User: The target is an archaeal MobA-like NTP transferase domain-containing protein.

Target sequence: MSHNVPAVILAAGSSERLGQPKALVNFNGETLIKMAVRQLKDSGCETIVIVTNSDLSFDILSESKGATVVINPAPENGRTGSIHCGLMSLGTENGKMPKRVLIVPVDRCGWTVETVLQLLEQYSSCSPKPAGHPLLLCGKDIEAVMASLPDIPLRDIVGFSTIDAPGIFLNIDTPEDLERLL

Starting nanobody, numbered sequentially: QVQLVESGGGSVQAGGSLRLSCAASGSTISDLLMAWFRQAPGKGREGVAVIGKSTLYADAVKGRFTISQDNAKNTLYLQMNSLKPEDTAMYYCAASSNFIIINFDKLDGSMDYWGQGTQVTVSS

Predicted complex (target, then binder):
């Protein structure tokens, strides 16, 4: 109750094979971004930041009622650069960096509400197995990420422990990948 | 220094139409995030419409109001059709020169420049 953990959704990616931005791919009558926001809210995350690019920002905003949309001007520089944008937004709003944050790539959608609920019981940086995401980033690891170059993969900066939690490993890159969500 | 001056407010009966204008100076509006807000008596100021790469509207006005801009005249517009008594408010033009962070529910916090407002009154 007293520990509201913010979430940063990474939504700047597109796929040539999907023919559209990954965040706007439809599954079961809603976009992947809308599904992610809904599930995070159902998990008790009240503060949700979505990092995207300028071209997608208004479409994302229309799908993401109540979330803050942050534009990364150079998403090609790497996912860590997008995480920087999200963390900077959280730090600016609160006057300080959060002590815990969920990192949620929109195309890594094999997790469930229960996955997040189990991550939120942890106070050190960890990943769920088998889903692999979302990632919980805690404490000094947040500072280490902020100090790193935007092209350094997050897992090269932070040593994530693992927890067993419901979900599947899934990276959405083709229409066939969507069928694995059932 | 960006300056914004609204005009076009007034009194109208329900079902009527008004067009608000916002003349901008000190910057080119195509370089800005432009928005209309409104504040009804006793209520907080709320976002009505925003225009950037595309447009977004509050649910209460969607389908009735249209935000647009004329870059040659450096002017923002709000076409308000099918007006209702609950549309009665002071309407404000606003702009942001730095719009990397956007939350439609908190859009007023992102605005750098504000007009003085124009009153719209819709009678039954």
């Amino acid at each position: 109750m007293s520990h509201n953990v913010p979430a940063v959704i990474l939504a700047a990616g597109s796929s040539e094979r999907l023919g559209q931005p990954k965040a706007l791919v439809n599954f079961n009558g809603e976009t992947l971004i809308k599904m992610a926001v809904r599930q995070l809210k159902d998990s008790g995350c009240e503060t949700i930041v979505i990092v995207t690019n300028s071209d997608l920002s208004f479409d994302i905003l229309s799908e993401s009622k109540g979330a803050t949309v942050v534009i990364n001007p150079a998403p090609e520089n790497g996912r860590t650069g997008s995480i920087h944008c999200g963390l900077m937004s959280l730090g600016t709003e609160n006057g300080k960096m959060p002590k815990r944050v969920l990192i949620v790539p929109v195309d890594r959608c094999g997790w469930t509400v229960e996955t997040v609920l189990q991550l939120l019981e942890q106070y050190s940086s960890c990943s769920p197995k088998p889903a692999g995401h979302p990632l919980l980033l805690c404490g000094k690891d947040i500072e280490a990420v902020m100090a790193s170059l935007p092209d350094i993969p997050l897992r090269d900066i932070v040593g994530f422990s693992t927890i067993d939690a419901p979900g599947i490993f899934l990276n959405i890159d083709t229409p066939e990948d969507l069928e694995r969500l059932l | 220094q960006v300056q914004l001056v609204e005009s076009g407010g007034g009194s109208v009966q329900a079902g009527g139409s008004l067009r608000l204008s916002c003349a901008a100076s000190g910057s080119t509006i195509s370089d800005l995030l432009m928005a209309w807000f409104r504040q009804a008596p006793g209520k907080g100021r709320e976002g009505v419409a925003v225009i950037g790469k595309s447009t977004l509207y509050a649910d209460a006005v969607k389908g009735r109001f249209t935000i647009s801009q004329d870059n040659a005249k450096n002017t923002l517009y709000l076409q308000m059709n099918s007006l209702k008594p609950e549309d009665t408010a002071m309407y404000y033009c606003a702009a942001s020169s730095n719009f990397i962070i956007i939350n439609f529910d908190k859009l007023d916090g992102s605005m750098d420049y504000w007009g003085q407002g124009t009153q719209v009154t819709v009678s039954s």

Everything said here about structures and binding comes from computation, not measurement.

Is binding predicted to be tighter or looser after S54E in the nanobody's CDR2?

Expert: Much looser. The binder's S54 only grazes F58 on a target helix, and with glutamate there is no reliable bound pose. A longer, charged side chain may be hard to accommodate beside that aromatic ring.

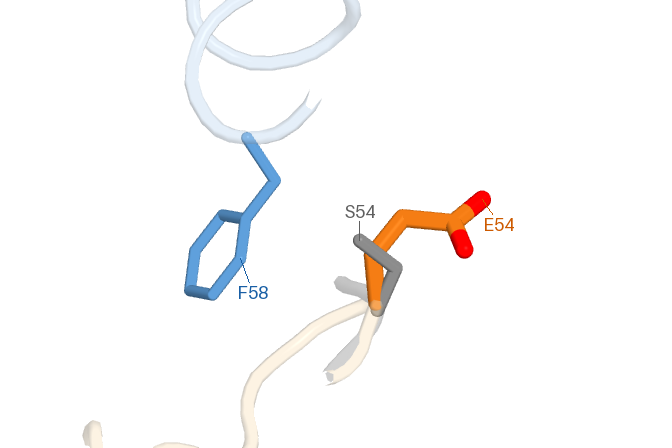
S54E is overlaid on the earlier pose near target F58, with the old side chain gray, the new one orange and target residues blue. In every panel, a dashed line is a polar contact in that particular model; a bond that most other predictions lack is treated as absent in the text.

User: With V50T in CDR2, would you expect a stronger or weaker binder?

Expert: Far weaker, by prediction. V50 rests against the target's F58, whereas the mutant cannot be placed with confidence. Threonine is about the size of valine but trades a methyl for a hydroxyl, which suggests that this spot needs to stay nonpolar.

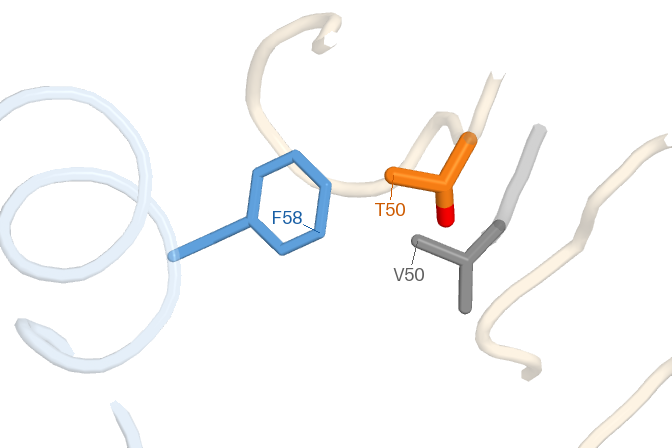
V50T is shown with target F58.

User: How does F104G in CDR3 stack up against the starting design?

Expert: Far behind in predicted binding. F104 only brushes the target's L61, yet glycine leaves no convincing complex. So light a contact hardly explains the loss; the ring may also support the shape of CDR3.

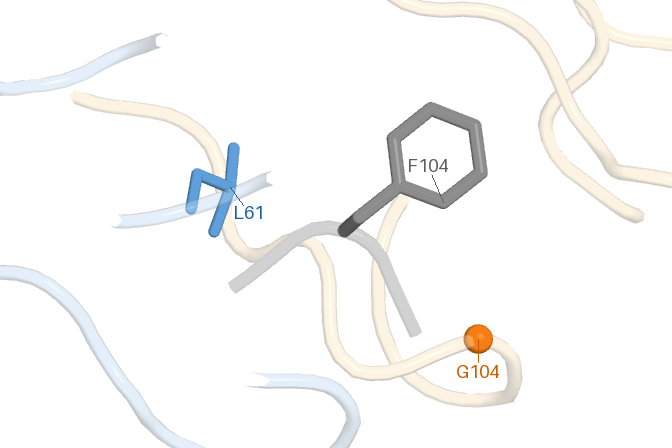
F104G is overlaid on the earlier pose beside target L61.

User: Tighter or looser after I100G and I102V together, both in CDR3?

Expert: Much looser, in the prediction. I100 and I102 form backbone hydrogen bonds with the target's strand residues I71 and V69, while their side chains lie against its I71 and L61. The mutant has no dependable pose. Trimming both side chains probably removes hydrophobic support for this strand pairing, though neither replacement can be blamed alone.

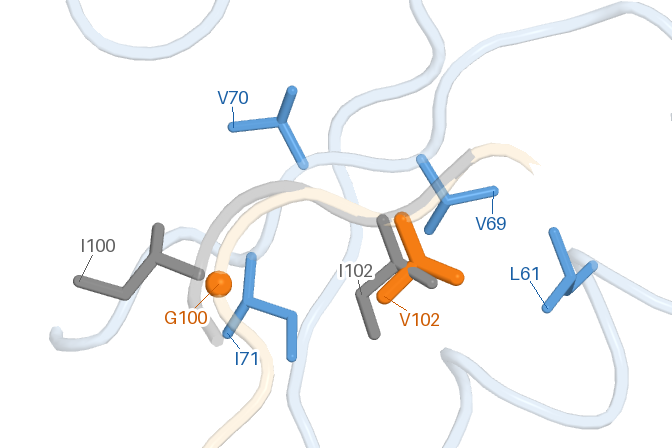
I100G and I102V are shown with target L61, V69, V70 and I71.

User: Would I102M with N103F make a stronger or weaker binder?

Expert: A far weaker one is predicted. Next to I102's strand pairing, N103 nestles against the target's T68 and hydrogen-bonds to it. No trustworthy pose remains in the mutant. Phenylalanine's side chain cannot make that bond and methionine is more flexible than isoleucine, so either could contribute.

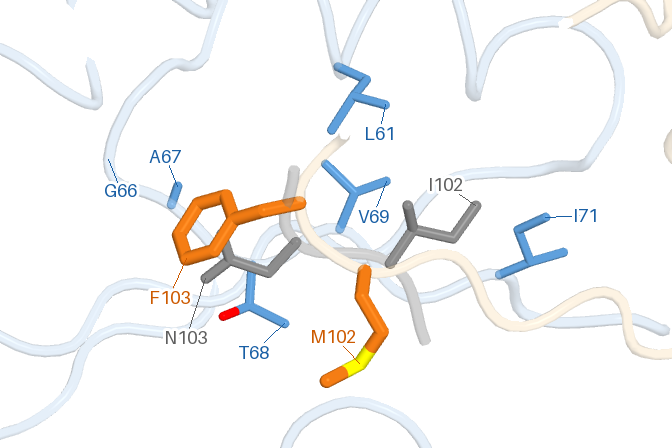
I102M and N103F are shown with target L61, G66, A67, T68, V69 and I71.

User: How does S54G combined with F104W compare with the start?

Expert: Far ahead in predicted binding. Where F104 skimmed the target's L61, W104 lies against K65 in a target loop. G54 grazes the target's F58 just as serine did, and the binder's K53 loses its salt bridge to target D55. A broad indole ring suits the hydrocarbon stem of lysine and may explain the gain, but glycine could also help CDR2 bend. This pair becomes the current lead.

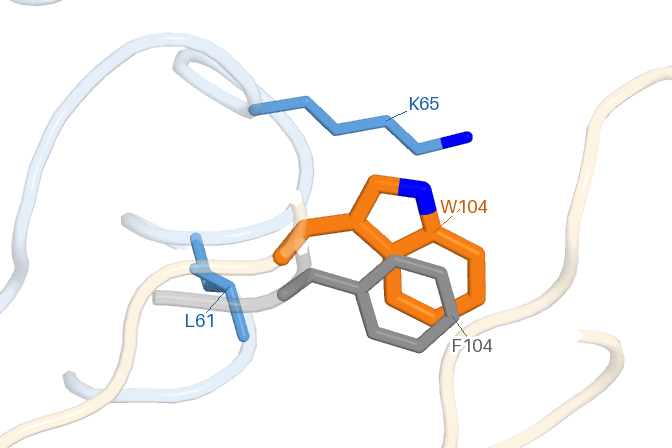
F104W is shown with target L61 and K65.

User: Does adding I51T in CDR2 make binding tighter or looser?

Expert: Neither, really, as modelled. I51 has only a glancing contact with the target's F58, and threonine has no persistent contact. The binder's L56 also stops pressing on F58, apparently at little cost. The current lead keeps I51.

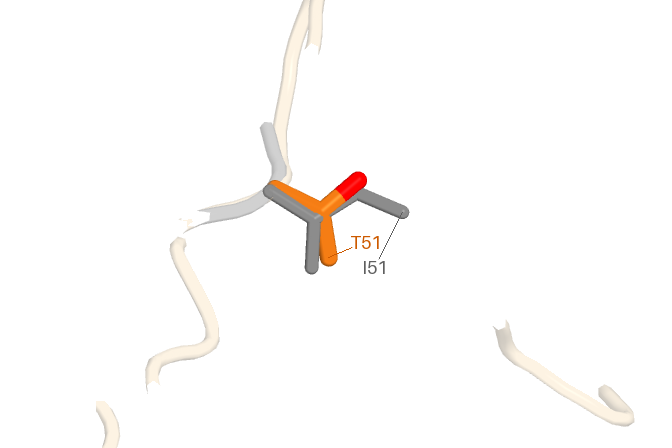
I51T is shown with no target residue close enough to draw.

User: If K106R were made in CDR3, would you expect stronger or weaker binding?

Expert: Neither; it is predicted to be comparable. K106 forms a salt bridge with E93 on a target helix, while arginine merely brushes the target's T68. The bridge therefore seems dispensable, at least with the positive charge retained. Lysine stays.

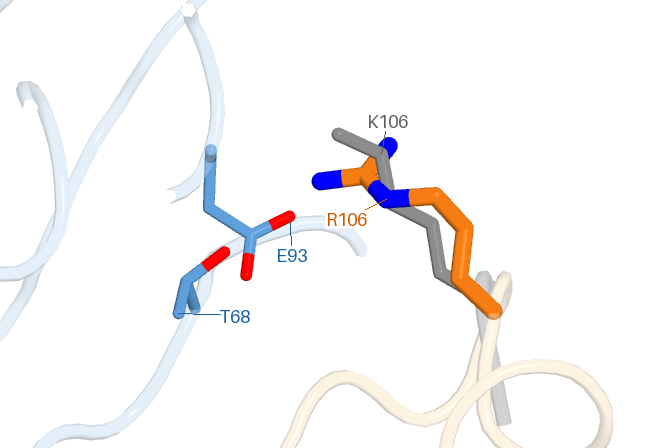
K106R is shown with target T68 and E93.

User: How does Y57V in CDR2 plus D105P in CDR3 stack up against the current lead?

Expert: Far behind it in the prediction. Y57 makes a backbone hydrogen bond to the target's K65, and D105 lightly touches its K65 and G66. Neither new residue holds a contact. The binder's K53 regains its bridge to target D55, but K106 loses its bridge to target E93. Either replacement may disturb the fit around the target loop, proline perhaps by constraining the backbone.

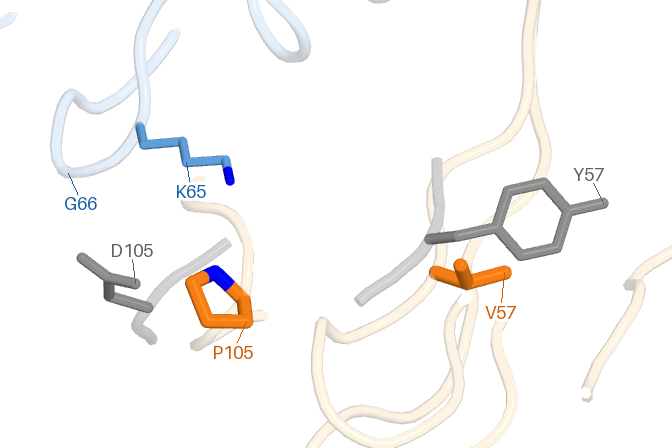
Y57V and D105P are shown with target K65 and G66.

User: Tighter or looser after V50E?

Expert: Much looser is the prediction. Valine's contact with the target's F58 gives way to a complex with no settled pose. Burying a carboxylate is costly, and together with V50T this suggests that the position tolerates polarity poorly.

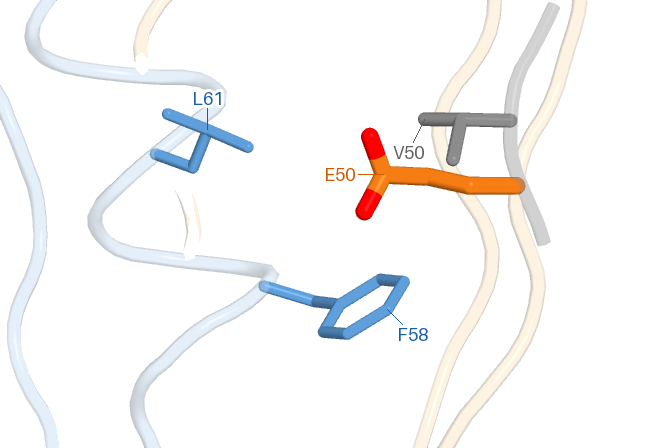
V50E is shown with target F58 and L61.

User: Would F99S in CDR3 give a stronger or weaker binder?

Expert: Stronger, as computed. Phenylalanine and serine both make only marginal contact with the target's I71, so the contacts do not explain the gain. A smaller residue might let the adjoining strand settle more easily. F99S joins the current lead.

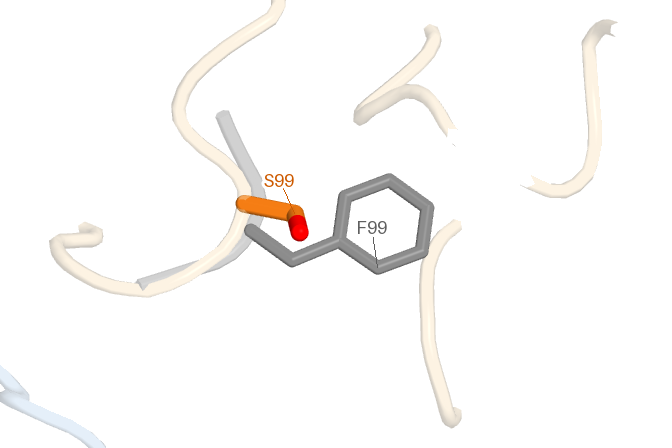
F99S is shown with no target residue near enough to draw.

User: Where does G109R in CDR3 stand against the current lead?

Expert: Roughly level in predicted binding. Neither glycine nor arginine keeps a contact with the target, so the added bulk and charge probably fall outside the interface. It is not carried forward.

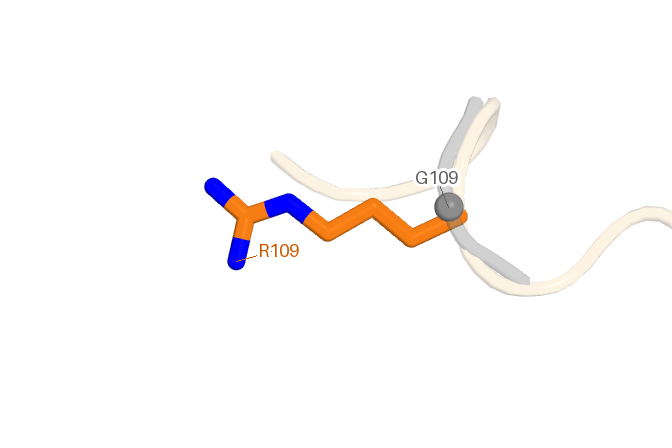
G109R is shown without target residues, as none lies close enough.

User: Tighter or looser after G52R and Y57P, both in CDR2?

Expert: Much looser, according to the model. R52 presses on the target's F58, which glycine only skimmed, and the binder's L33 and V50 gain contact with that ring too. P57 keeps the backbone hydrogen bond to target K65. The contacts do not account for the drop; losing a flexible glycine or introducing a rigid proline may strain CDR2.

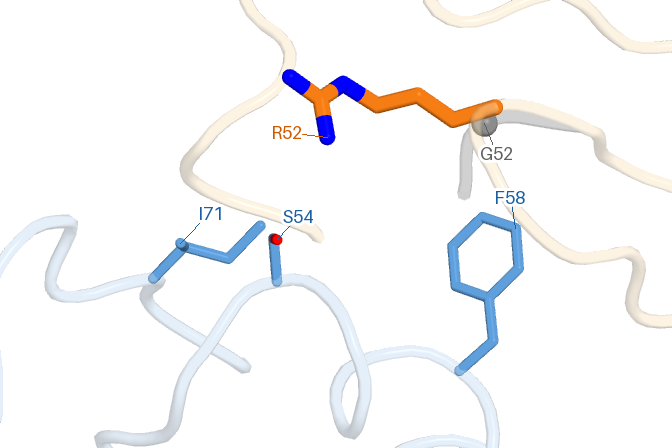
G52R is shown with target S54, F58 and I71.

User: With G52A and K106H, would you expect a stronger or weaker binder?

Expert: A far weaker one, by prediction. A52 and the binder's V50 both gain packing against the target's F58, while H106 loses lysine's salt bridge to target E93 and finds no lasting partner. Since K106R lost that bridge harmlessly, suspicion falls on position 52, although histidine also gives up most of the positive charge.

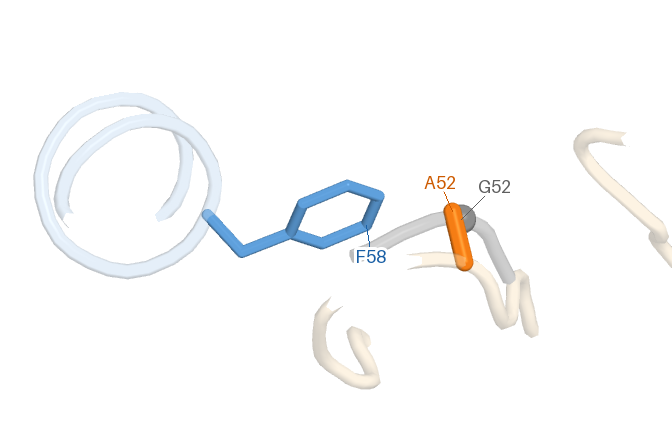
G52A is shown with target F58.

User: How does G52P with K106G stack up?

Expert: Far behind the current lead in predicted binding. G52's light touch on target F58 and K106's bridge to target E93 give way to no credible pose. Every mutant replacing G52 fares badly, hinting that its small size or backbone freedom matters, but each carries a second replacement.

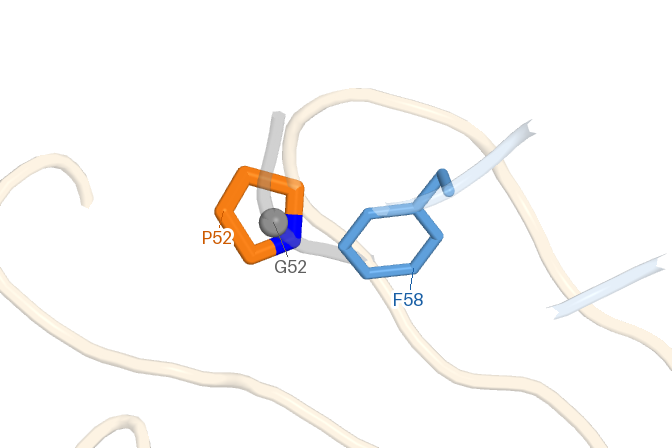
G52P is overlaid on the earlier pose beside target F58.

User: Tighter or looser after W104E?

Expert: Much looser, as predicted. Tryptophan lies along the target's K65, and although glutamate could in principle pair with lysine, the mutant has no reliable pose. Taken with F104G, this suggests that the position needs a large aromatic surface more than a complementary charge.

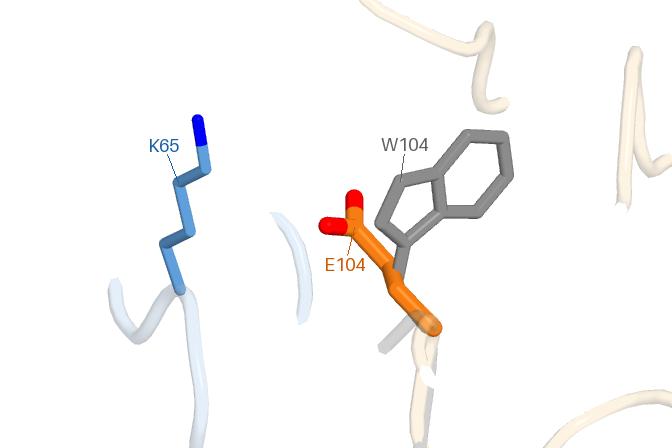
W104E is shown with target K65.

User: Would I101S in CDR3 make binding stronger or weaker?

Expert: Neither; the prediction is much as before. I101 sits against the target's V70 and S89, whereas serine only brushes those residues and its T68 and V69. The binder's I100 loses its packing on target I71, while N103 gains some on target A67. These shifts may offset each other, and strand pairing may need little from this side chain. I101 is retained.

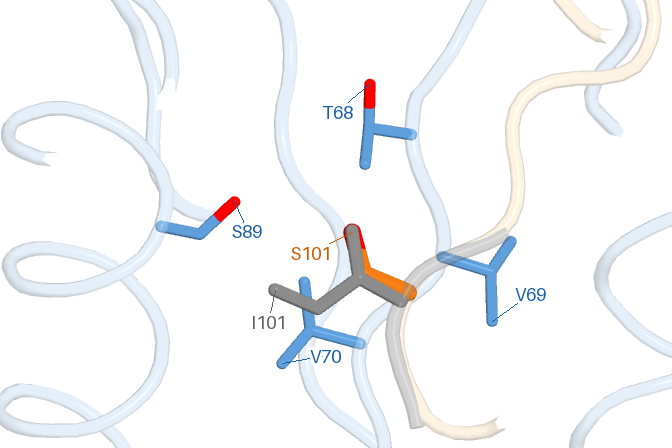
I101S is shown with target T68, V69, V70 and S89.

User: How does K53F in CDR2 compare with the current lead?

Expert: Ahead of it in predicted binding. K53 only skims the target's S54, S57 and F58, whereas phenylalanine settles against its S54, F58 and I71. The binder's D105 also closes onto target G66. The ring probably suits this largely hydrophobic patch between helix and strand better than a lysine that has lost its salt bridge. K53F is kept.

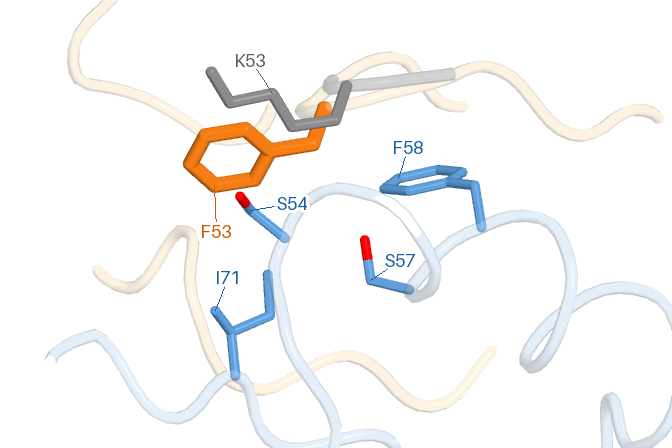
K53F is shown with target S54, S57, F58 and I71.

User: Which design comes out best overall, and what does this target want from a binder?

Expert: The best carries K53F, S54G, F99S and F104W. It has a confidently modelled interface and is predicted to bind far better than the start.

Final sequence: QVQLVESGGGSVQAGGSLRLSCAASGSTISDLLMAWFRQAPGKGREGVAVIGFGTLYADAVKGRFTISQDNAKNTLYLQMNSLKPEDTAMYYCAASSNSIIINWDKLDGSMDYWGQGTQVTVSS

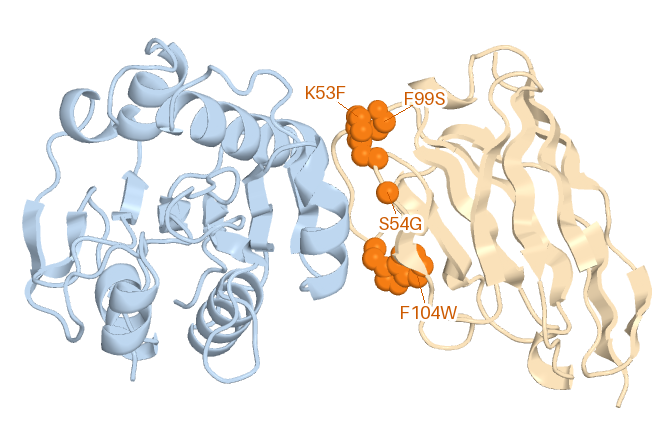
The final complex shows the target in pale blue, the binder in pale orange and the side chains that differ from the start as orange spheres.

The predictions favor a CDR3 that pairs with the target's strand, with hydrophobic I100 and I102 bonding backbone to backbone with target I71 and V69, and polar N103 hydrogen-bonding to target T68 and G66. They also favor nonpolar cover for the target's helix around F58 and L61, supplied by the binder's F53, L56 and I102. The target's K65 is held by aromatic W104, a backbone hydrogen bond from Y57 and a salt bridge from acidic D59.

On the binder, serine is preferred to phenylalanine at 99, and glycine looks safest at 52 and 54, though that evidence comes mostly from paired replacements. Positions 51, 101 and 109 tolerate the replacements tried, and 106 accepts either lysine or arginine. The predictions argue against polar residues at 50, glutamate at 54, losing the aromatic ring at 104, and the paired replacements tried at 100 and 102, 102 and 103, or 57 and 105.